The starting design is a 70-residue minibinder of three helices, set against a flavodoxin domain-containing protein from bacteria. Domains of this family typically hold a flavin cofactor. Everything that follows is computed, the structures as well as the verdicts on binding; nothing has been measured at the bench.

Target sequence: MRGAIFYQSKYGSTKQYARWIAEATGLPMFNVKDRNYDPDLYDYFIIGSPILYFKLSIRKWIKKYLPQINTKPVIFFSVSGAPAGEKLNEWIANSLPESFISKMHHVALKGRQIRSKLSWFDRMMLFIGSKFNKDPEASKEELEGFDYMDKKSINPILELVEQFKAA

Starting binder sequence: MIDLDSLSDEGLFWLLFQFIDRASSNGSPSPQEIRELLEKDLASMSAEQREEYLREIREFLQEELEEEER

The predicted pose of the binder on its target:
């Protein structure tokens, strides 16, 4: 079976996870914005996206290519500051069709937020969110940044890729 | 059917407040608080930074409006 990695990334965390997966698997990786690919060439997909503004940034691309990808196995990884749980699931449900969510294998990865690299708009959005966040630790992370990047967190993705290769 | 290019900066910021208010599960700042934040940010920016800032606001709002239209 032939696989490919598709990702969208604004600040680099999602791209870095895609790169680590590509290095471990030998699979080609594509930034979806480059439009230099054909999903019909592949039998399974690894798709990665950050959460930006309470939604997955790759959502329009997934909806556009849904007929090509929703009939084949998908490993989906989200990149955010949030752990797996109801809040992350709500953001994903607001982003993607139920038919896609019910079939995908979701892996929640934690990212990195470097304050000096944030756009003025993103700083504003984070400041607004932090002002009304009930959890003081989460509010502090939104304002000051964080780095929870962990290469070992891709291991569940690598295990799924081995399962798809054996099929 | 809102034409984002026809809005004044103030109209654009007011519309942004509406979407932030709906997106926030914990409440939102008042319109006055949003205005004060935007004025503070704009005062700190070069002309190029201001253009990029307003462009990102329009892009965010355009995406939100398109998702509402279906």

The modelled binder lies mostly against one target helix and the loops beside it. From helix 1, L16, I20 and A23 reach target residues M124, M125, I128 and F54. In helix 2, L37 and L38 cover target M124, with L37 also meeting target F127 and I128, while D41 sits against target W120. Helix 3 brings binder Y53, I57 and F60 to target F121 and its neighbors, then runs on into a string of glutamates facing target K55, R59 and K60. Both chains have a Y53, so each residue is given its owner throughout.

The first step joins two substitutions, P29M in the loop after helix 1 and L37R in helix 2. For the P29M + L37R variant, predicted affinity for the target stays level with the starting design, which remains the best design so far. M29 keeps target I128 and trades F132 for K131. R37 holds on to target F127 but gives up M124 and I128, and its positive charge lies near target R115. The two changes are not separated here, so one may be masking the other.

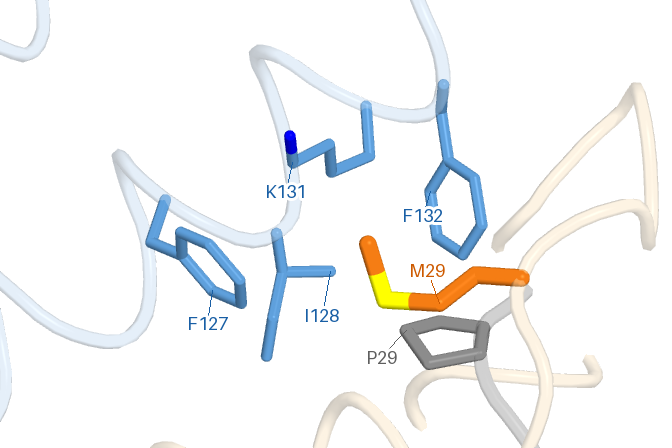
Close-up of P29M in the binder, with the old side chain in gray, the new one in orange and target residues F127, I128, K131 and F132 in blue. In every panel, a dashed line is a polar contact in that particular model; the text follows the consensus of the predictions, so the two can differ.

The next step is L16F, in helix 1. The L16F variant, modelled in complex with the target, is seemingly a much stronger binder, and it becomes the best design so far. L16 touches only target M124; F16 reaches M124, M125 and I128. The likely reason is size: a large aromatic ring covers more of this greasy surface than leucine does. Binder A23 also gains target F132, and I57 gains M124.

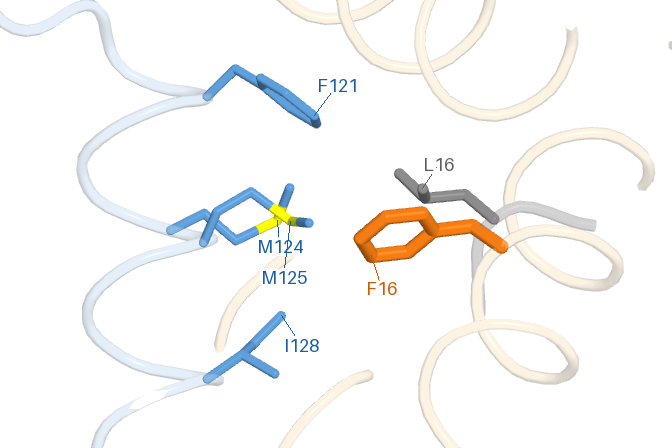
Close-up of L16F in the binder, with target residues F121, M124, M125 and I128.

The next step is F60Y, in helix 3. F60Y appears beneficial to predicted binding, a plain gain, and is carried forward as the best design so far. Y60 keeps all three of the old neighbors, target Y53, F121 and M125, and A23 regains target F54. Tyrosine retains the ring and adds a polar hydroxyl, which may suit a spot near the edge of the interface, but the contacts alone hardly account for the improvement.

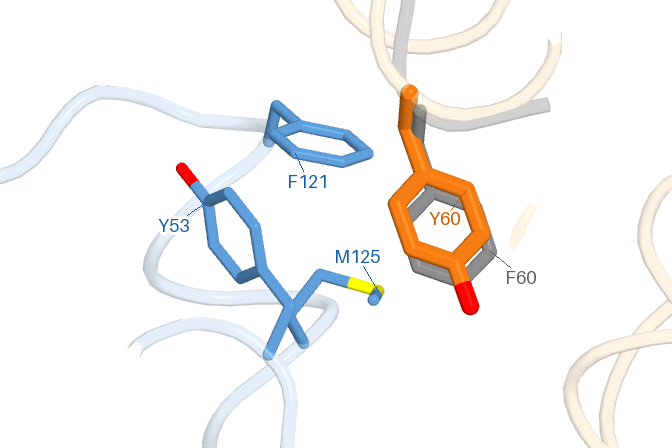
Close-up of F60Y in the binder, with target residues Y53, F121 and M125.

The next step is L37K, in helix 2. Judged against the best design so far, the L37K variant's predicted hold on the target is looser, so the substitution is dropped. K37 still lies on target M124 and F127 but loses I128, and nearby I20, A23 and L38 each lose a contact too. A charged chain end is probably a poor match for this hydrophobic patch. The arginine tried here earlier, alongside P29M, came out level, so the penalty may depend on context.

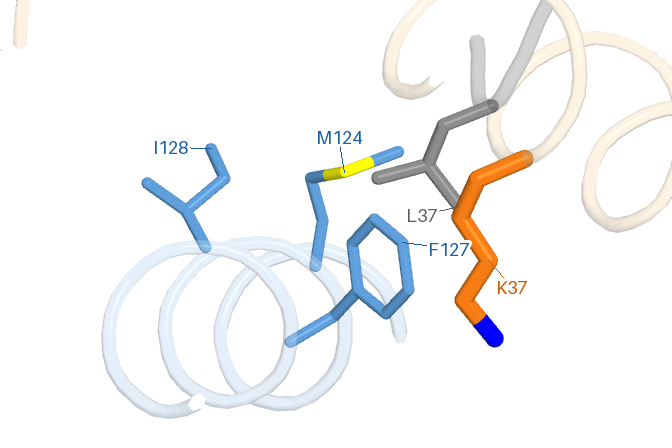
Close-up of L37K in the binder, with target residues M124, F127 and I128.

The next step is E66P, near the end of helix 3. For the E66P variant, predicted affinity for the target falls far below that of the best design so far, which is kept. E66 forms a salt bridge with target K60; with P66 the model settles on no reliable placement, so there are no new contacts to read. Proline is a well-known helix breaker and carries no charge, and either fact could explain the loss.

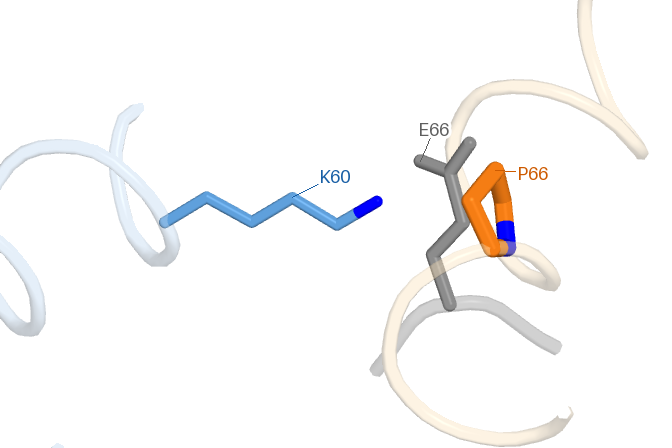
Close-up of E66P in the binder, with target residue K60.

The next step is R70E, at the binder's last residue. The R70E variant, modelled in complex with the target, is seemingly no different as a binder, and the best design so far stands. Neither R70 nor E70 makes a lasting contact with the target, so even a full reversal of charge probably has little to act on.

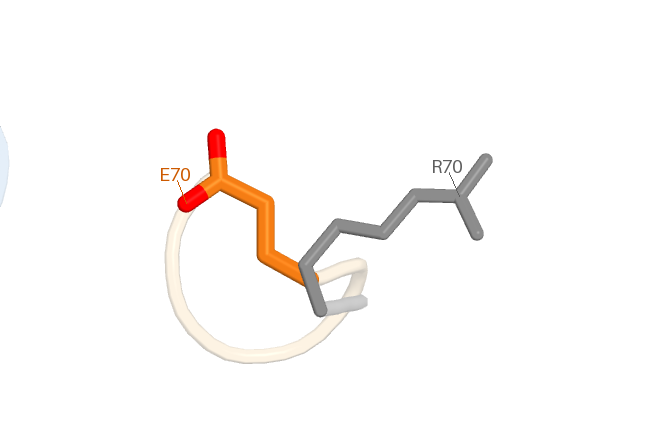
Close-up of R70E in the binder, where no target residue is near enough to be drawn.

The next step pairs S28Y, in the loop after helix 1, with D41I, in helix 2. S28Y + D41I appears strongly detrimental to predicted binding, and neither substitution is kept. S28 only grazes target K131 and F132, while D41 rests against target W120. The variant has no dependable modelled pose, so its contacts cannot be compared. Both changes put a bulkier, greasier side chain in place of a polar one, but which of them does the damage is unknown.

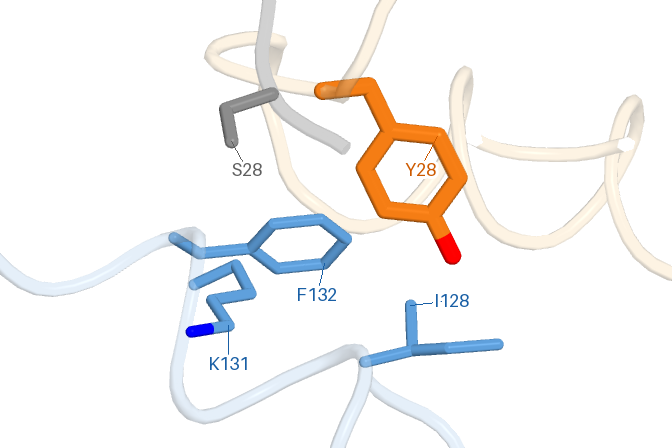
Close-up of S28Y in the binder, laid onto the earlier design's pose, with target residues I128, K131 and F132.

The next step is E63D, in helix 3. Judged against the best design so far, the E63D variant's predicted hold on the target is neither firmer nor looser, and the glutamate stays. D63 keeps the salt bridge to target K60, and its backbone now hydrogen-bonds to the same lysine; L37 loses target I128. The preserved negative charge is the likely reason so little changes.

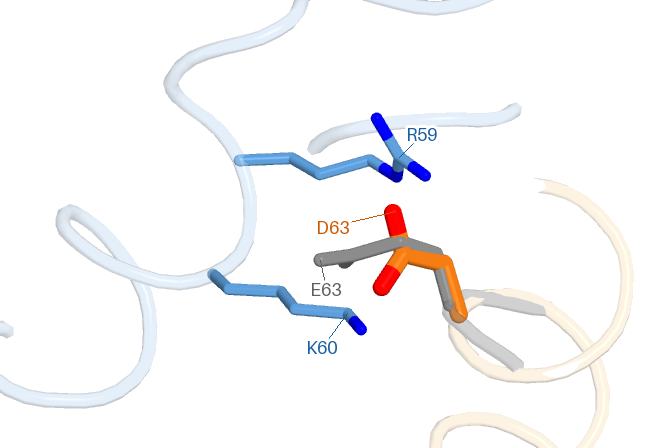
Close-up of E63D in the binder, with target residues R59 and K60.

The next step is S25G, in the loop after helix 1. For the S25G variant, predicted affinity for the target stays level with the best design so far, which is unchanged. S25 lightly brushes target K87 and F132, and G25 has no steady contact at all. So small a side chain probably had little to contribute. Binder E64 loses a salt bridge with target R59, with no visible cost.

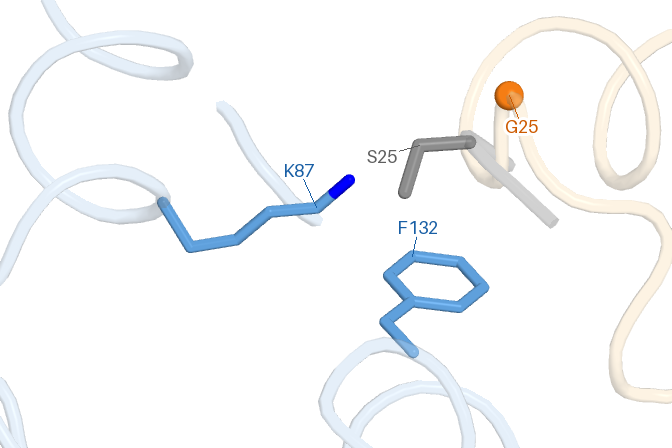
Close-up of S25G in the binder, with target residues K87 and F132.

The next step is N26H, in the same loop. The N26H variant, modelled in complex with the target, is seemingly a far weaker binder, and N26 is retained. The N26 side chain hydrogen-bonds to the backbone of target K131; H26 bonds to target E90 instead. Around it, I20 and A23 both lose target F132, and L37 loses I128. Histidine is larger than asparagine, and it seems unable to fill the same role here.

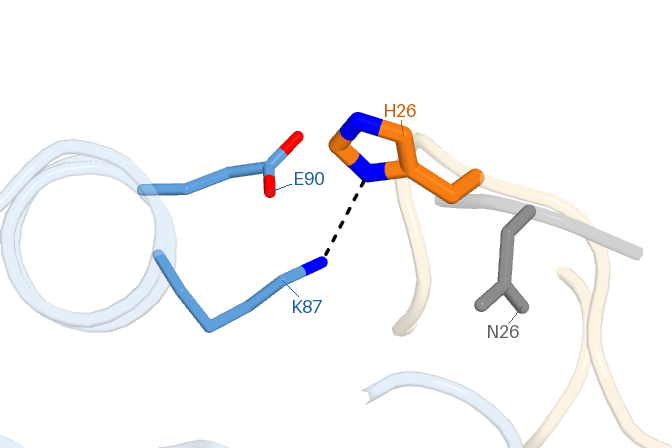
Close-up of N26H in the binder, with the old binder laid onto the new pose and target residues K87 and E90.

The next step is S24N, at the end of helix 1. S24N appears strongly detrimental to predicted binding, and the serine stays. Both S24 and N24 lie against target F132, so the direct contact survives. Elsewhere, I20 loses target F132 and L37 loses I128, while F16 picks up F121. The bulkier asparagine may push the helix slightly out of place, though that is only an inference.

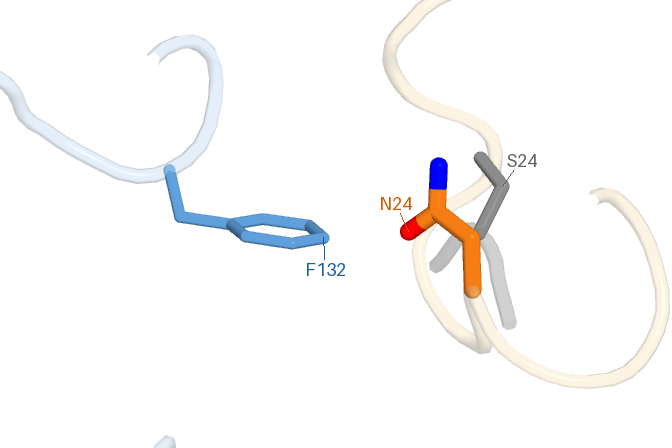
Close-up of S24N in the binder, with target residue F132.

The next step is Q49W, early in helix 3. Judged against the best design so far, the Q49W variant's predicted hold on the target is far looser, and the substitution is not kept. Q49 makes only marginal contact with target W120. With W49 the model offers no trustworthy pose, so the cause cannot be seen; the sheer size of tryptophan is a plausible one.

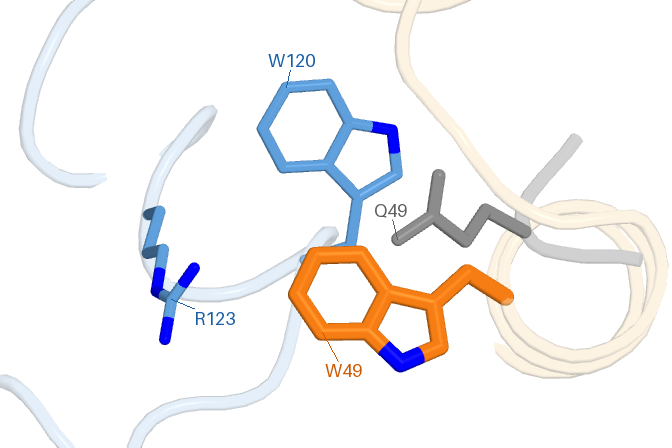
Close-up of Q49W in the binder, with target residues W120 and R123.

The next step is A23K, in helix 1. For the A23K variant, predicted affinity for the target stays level with the best design so far, which keeps its alanine. K23 still lies along target F54 and F132, but its positive charge comes near target K55, and E64 loses its salt bridge with target R59. The long aliphatic part of lysine may make up for the unfavorable charge.

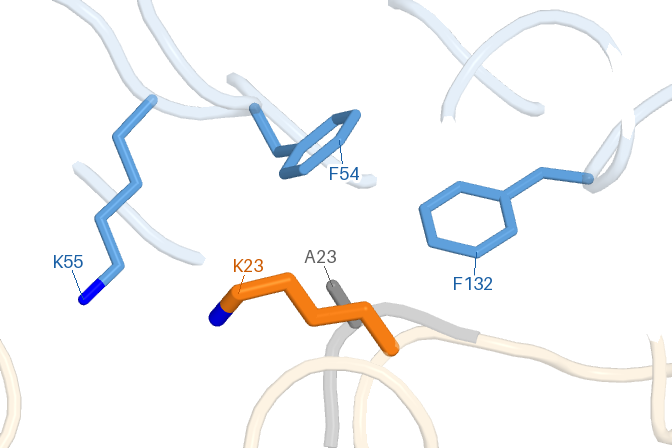
Close-up of A23K in the binder, with target residues F54, K55 and F132.

The next step is E56I, in the middle of helix 3. The E56I variant, modelled in complex with the target, is seemingly a far weaker binder, and E56 is retained. E56 hydrogen-bonds to target S119 and lies against F121, despite sitting near the like-charged D122. I56 comes with no reliable pose. Isoleucine's side chain cannot hydrogen-bond, and that lost link to S119 is the likeliest visible cost.

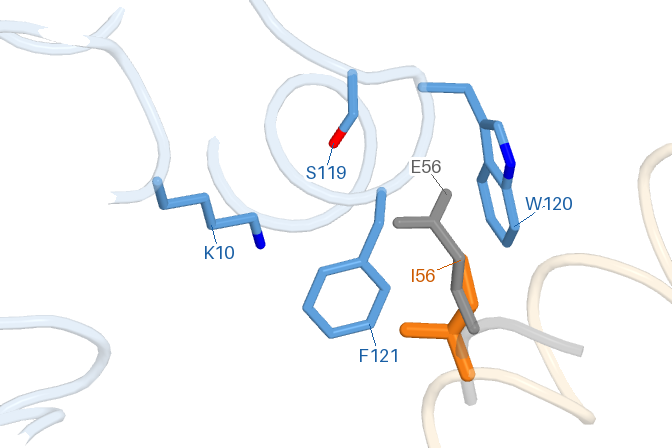
Close-up of E56I in the binder, with target residues K10, S119, W120 and F121.

The next step joins S25G, in the loop after helix 1, with E67D, near the end of helix 3. S25G + E67D appears beneficial to predicted binding, a plain gain, and the pair becomes the best design so far. D67 keeps salt bridges to target K55 and R59 and exchanges K63 for K60. Several contacts made by I20, L37 and E64 disappear, so the contact picture does not explain the gain. S25G alone came out level, which suggests that E67D matters, by itself or in combination with the glycine.

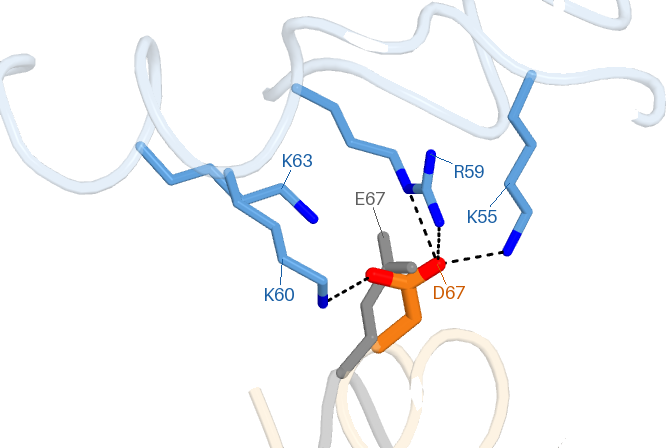
Close-up of E67D in the binder, with target residues K55, R59, K60 and K63.

The next step pairs I34Y and L38I, both in helix 2. Judged against the best design so far, the I34Y + L38I variant's predicted hold on the target is far looser, and both substitutions are dropped. I34 has no steady target contact, whereas Y34 reaches target I128; I38 stays on M124 as L38 did. Meanwhile F16 leaves target I128 for F121, and A23 loses both F54 and F132. The larger tyrosine may be crowding helix 1, but the pair is not separated.

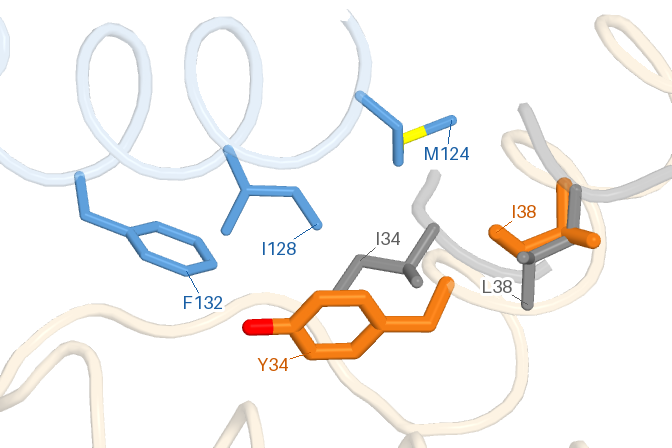
Close-up of I34Y and L38I in the binder, with target residues M124, I128 and F132.

The next step is Y53W, in helix 3 of the binder. For the Y53W variant, predicted affinity for the target falls far below that of the best design so far, and the tyrosine stays. Binder Y53 touches target W120, F121 and M124. W53 has no dependable pose, so what replaces those contacts is unknown. Both side chains are aromatic, which makes tryptophan's greater bulk the natural suspect.

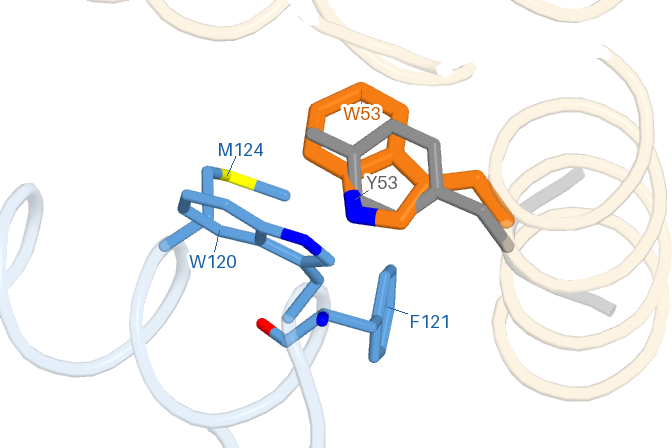
Close-up of Y53W in the binder, with target residues W120, F121 and M124.

The next step joins P29M, in the loop after helix 1, with Y60H, in helix 3. The P29M + Y60H variant, modelled in complex with the target, is seemingly a far weaker binder, and the best design so far is unchanged. P29 touches target I128, K131 and F132, and Y60 touches target Y53, F121 and M125. No reliable pose shows what becomes of either set. P29M was tolerated earlier beside L37R, which casts some suspicion on the smaller, more polar histidine, but Y60H is never seen alone.

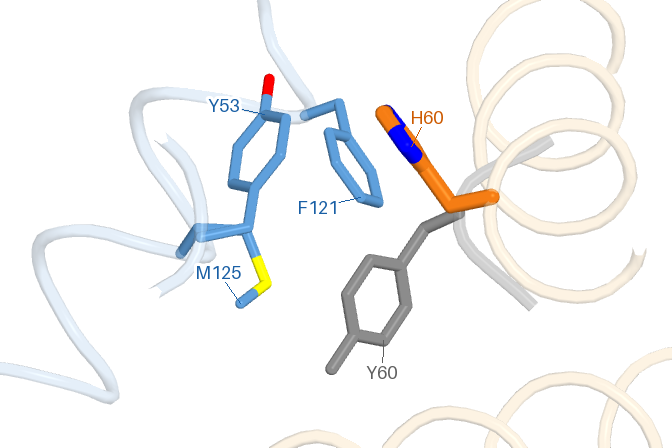
Close-up of Y60H in the binder, with target residues Y53, F121 and M125.

The next step pairs I34Y, in helix 2, with E63D, in helix 3. I34Y + E63D appears strongly detrimental to predicted binding, and neither substitution is kept. D63 bridges to target R59 as well as K60, and Y34 lands on target M124. Against that, F16 again leaves target I128 for F121, A23 loses F132, and N26 loses its hydrogen bond to the backbone of F132. E63D alone came out level on an earlier design, so Y34 is the likelier problem.

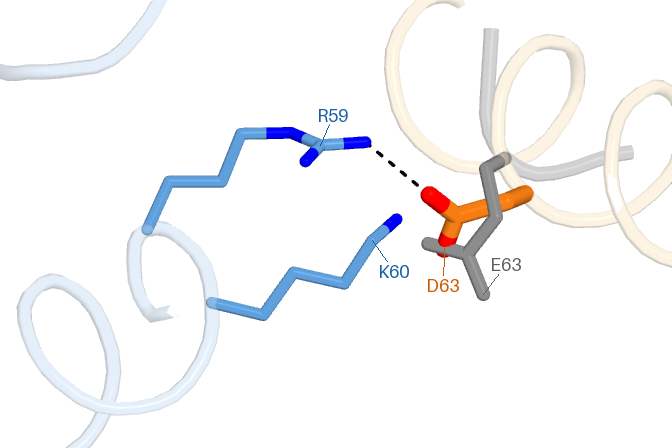
Close-up of E63D in the binder, with target residues R59 and K60.

The best design overall is therefore the one that gained G25 and D67, on top of F16 and Y60. It is predicted to bind far better than the starting design, and its modelled interface is a confident one.

Final binder sequence: MIDLDSLSDEGLFWLFFQFIDRASGNGSPSPQEIRELLEKDLASMSAEQREEYLREIREYLQEELEDEER

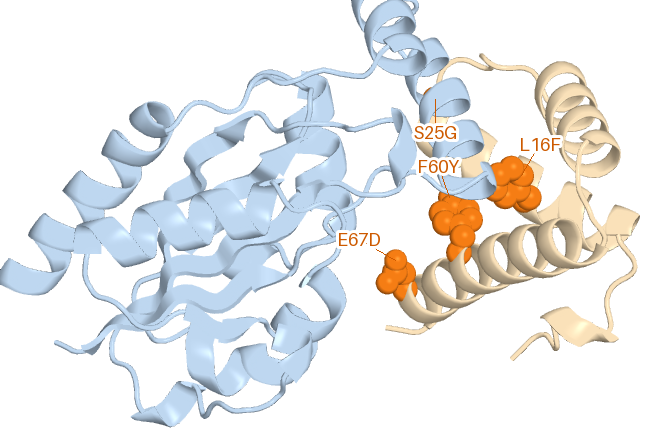
The whole final complex, with the target in pale blue, the binder in pale orange and the side chains that differ from the start as orange spheres.

What this target seems to want is a greasy face with an acidic edge. The center is the surface formed by target W120, F121, M124, M125, F127, I128 and F132. The predictions favor a large aromatic at binder position 16, where phenylalanine far outdoes leucine, and a tyrosine at 60, which improves on phenylalanine. They favor tyrosine over tryptophan at 53, so more bulk is not always better. Position 37 is best left as leucine: lysine is predicted to weaken binding, although arginine came out level when paired with P29M.

Along the edge, target K55, R59 and K60 call for acids late in helix 3. At 63, aspartate and glutamate look interchangeable when changed alone. At 67, aspartate belongs to a winning pair, though it is untested by itself. At 66, proline is to be avoided. Glutamate at 56 is worth keeping for its link to target S119.

The turn after helix 1 is demanding in places. The predictions favor keeping S24 and N26, while position 25 accepts glycine. Tryptophan at 49 looks harmful, and tyrosine at 34 appears in two failing pairs, so it is best avoided, with some doubt. Lysine at 23 and glutamate at 70 make no predicted difference. The effects of S28Y, D41I, P29M, L38I and Y60H remain unresolved, because each was tried only in company.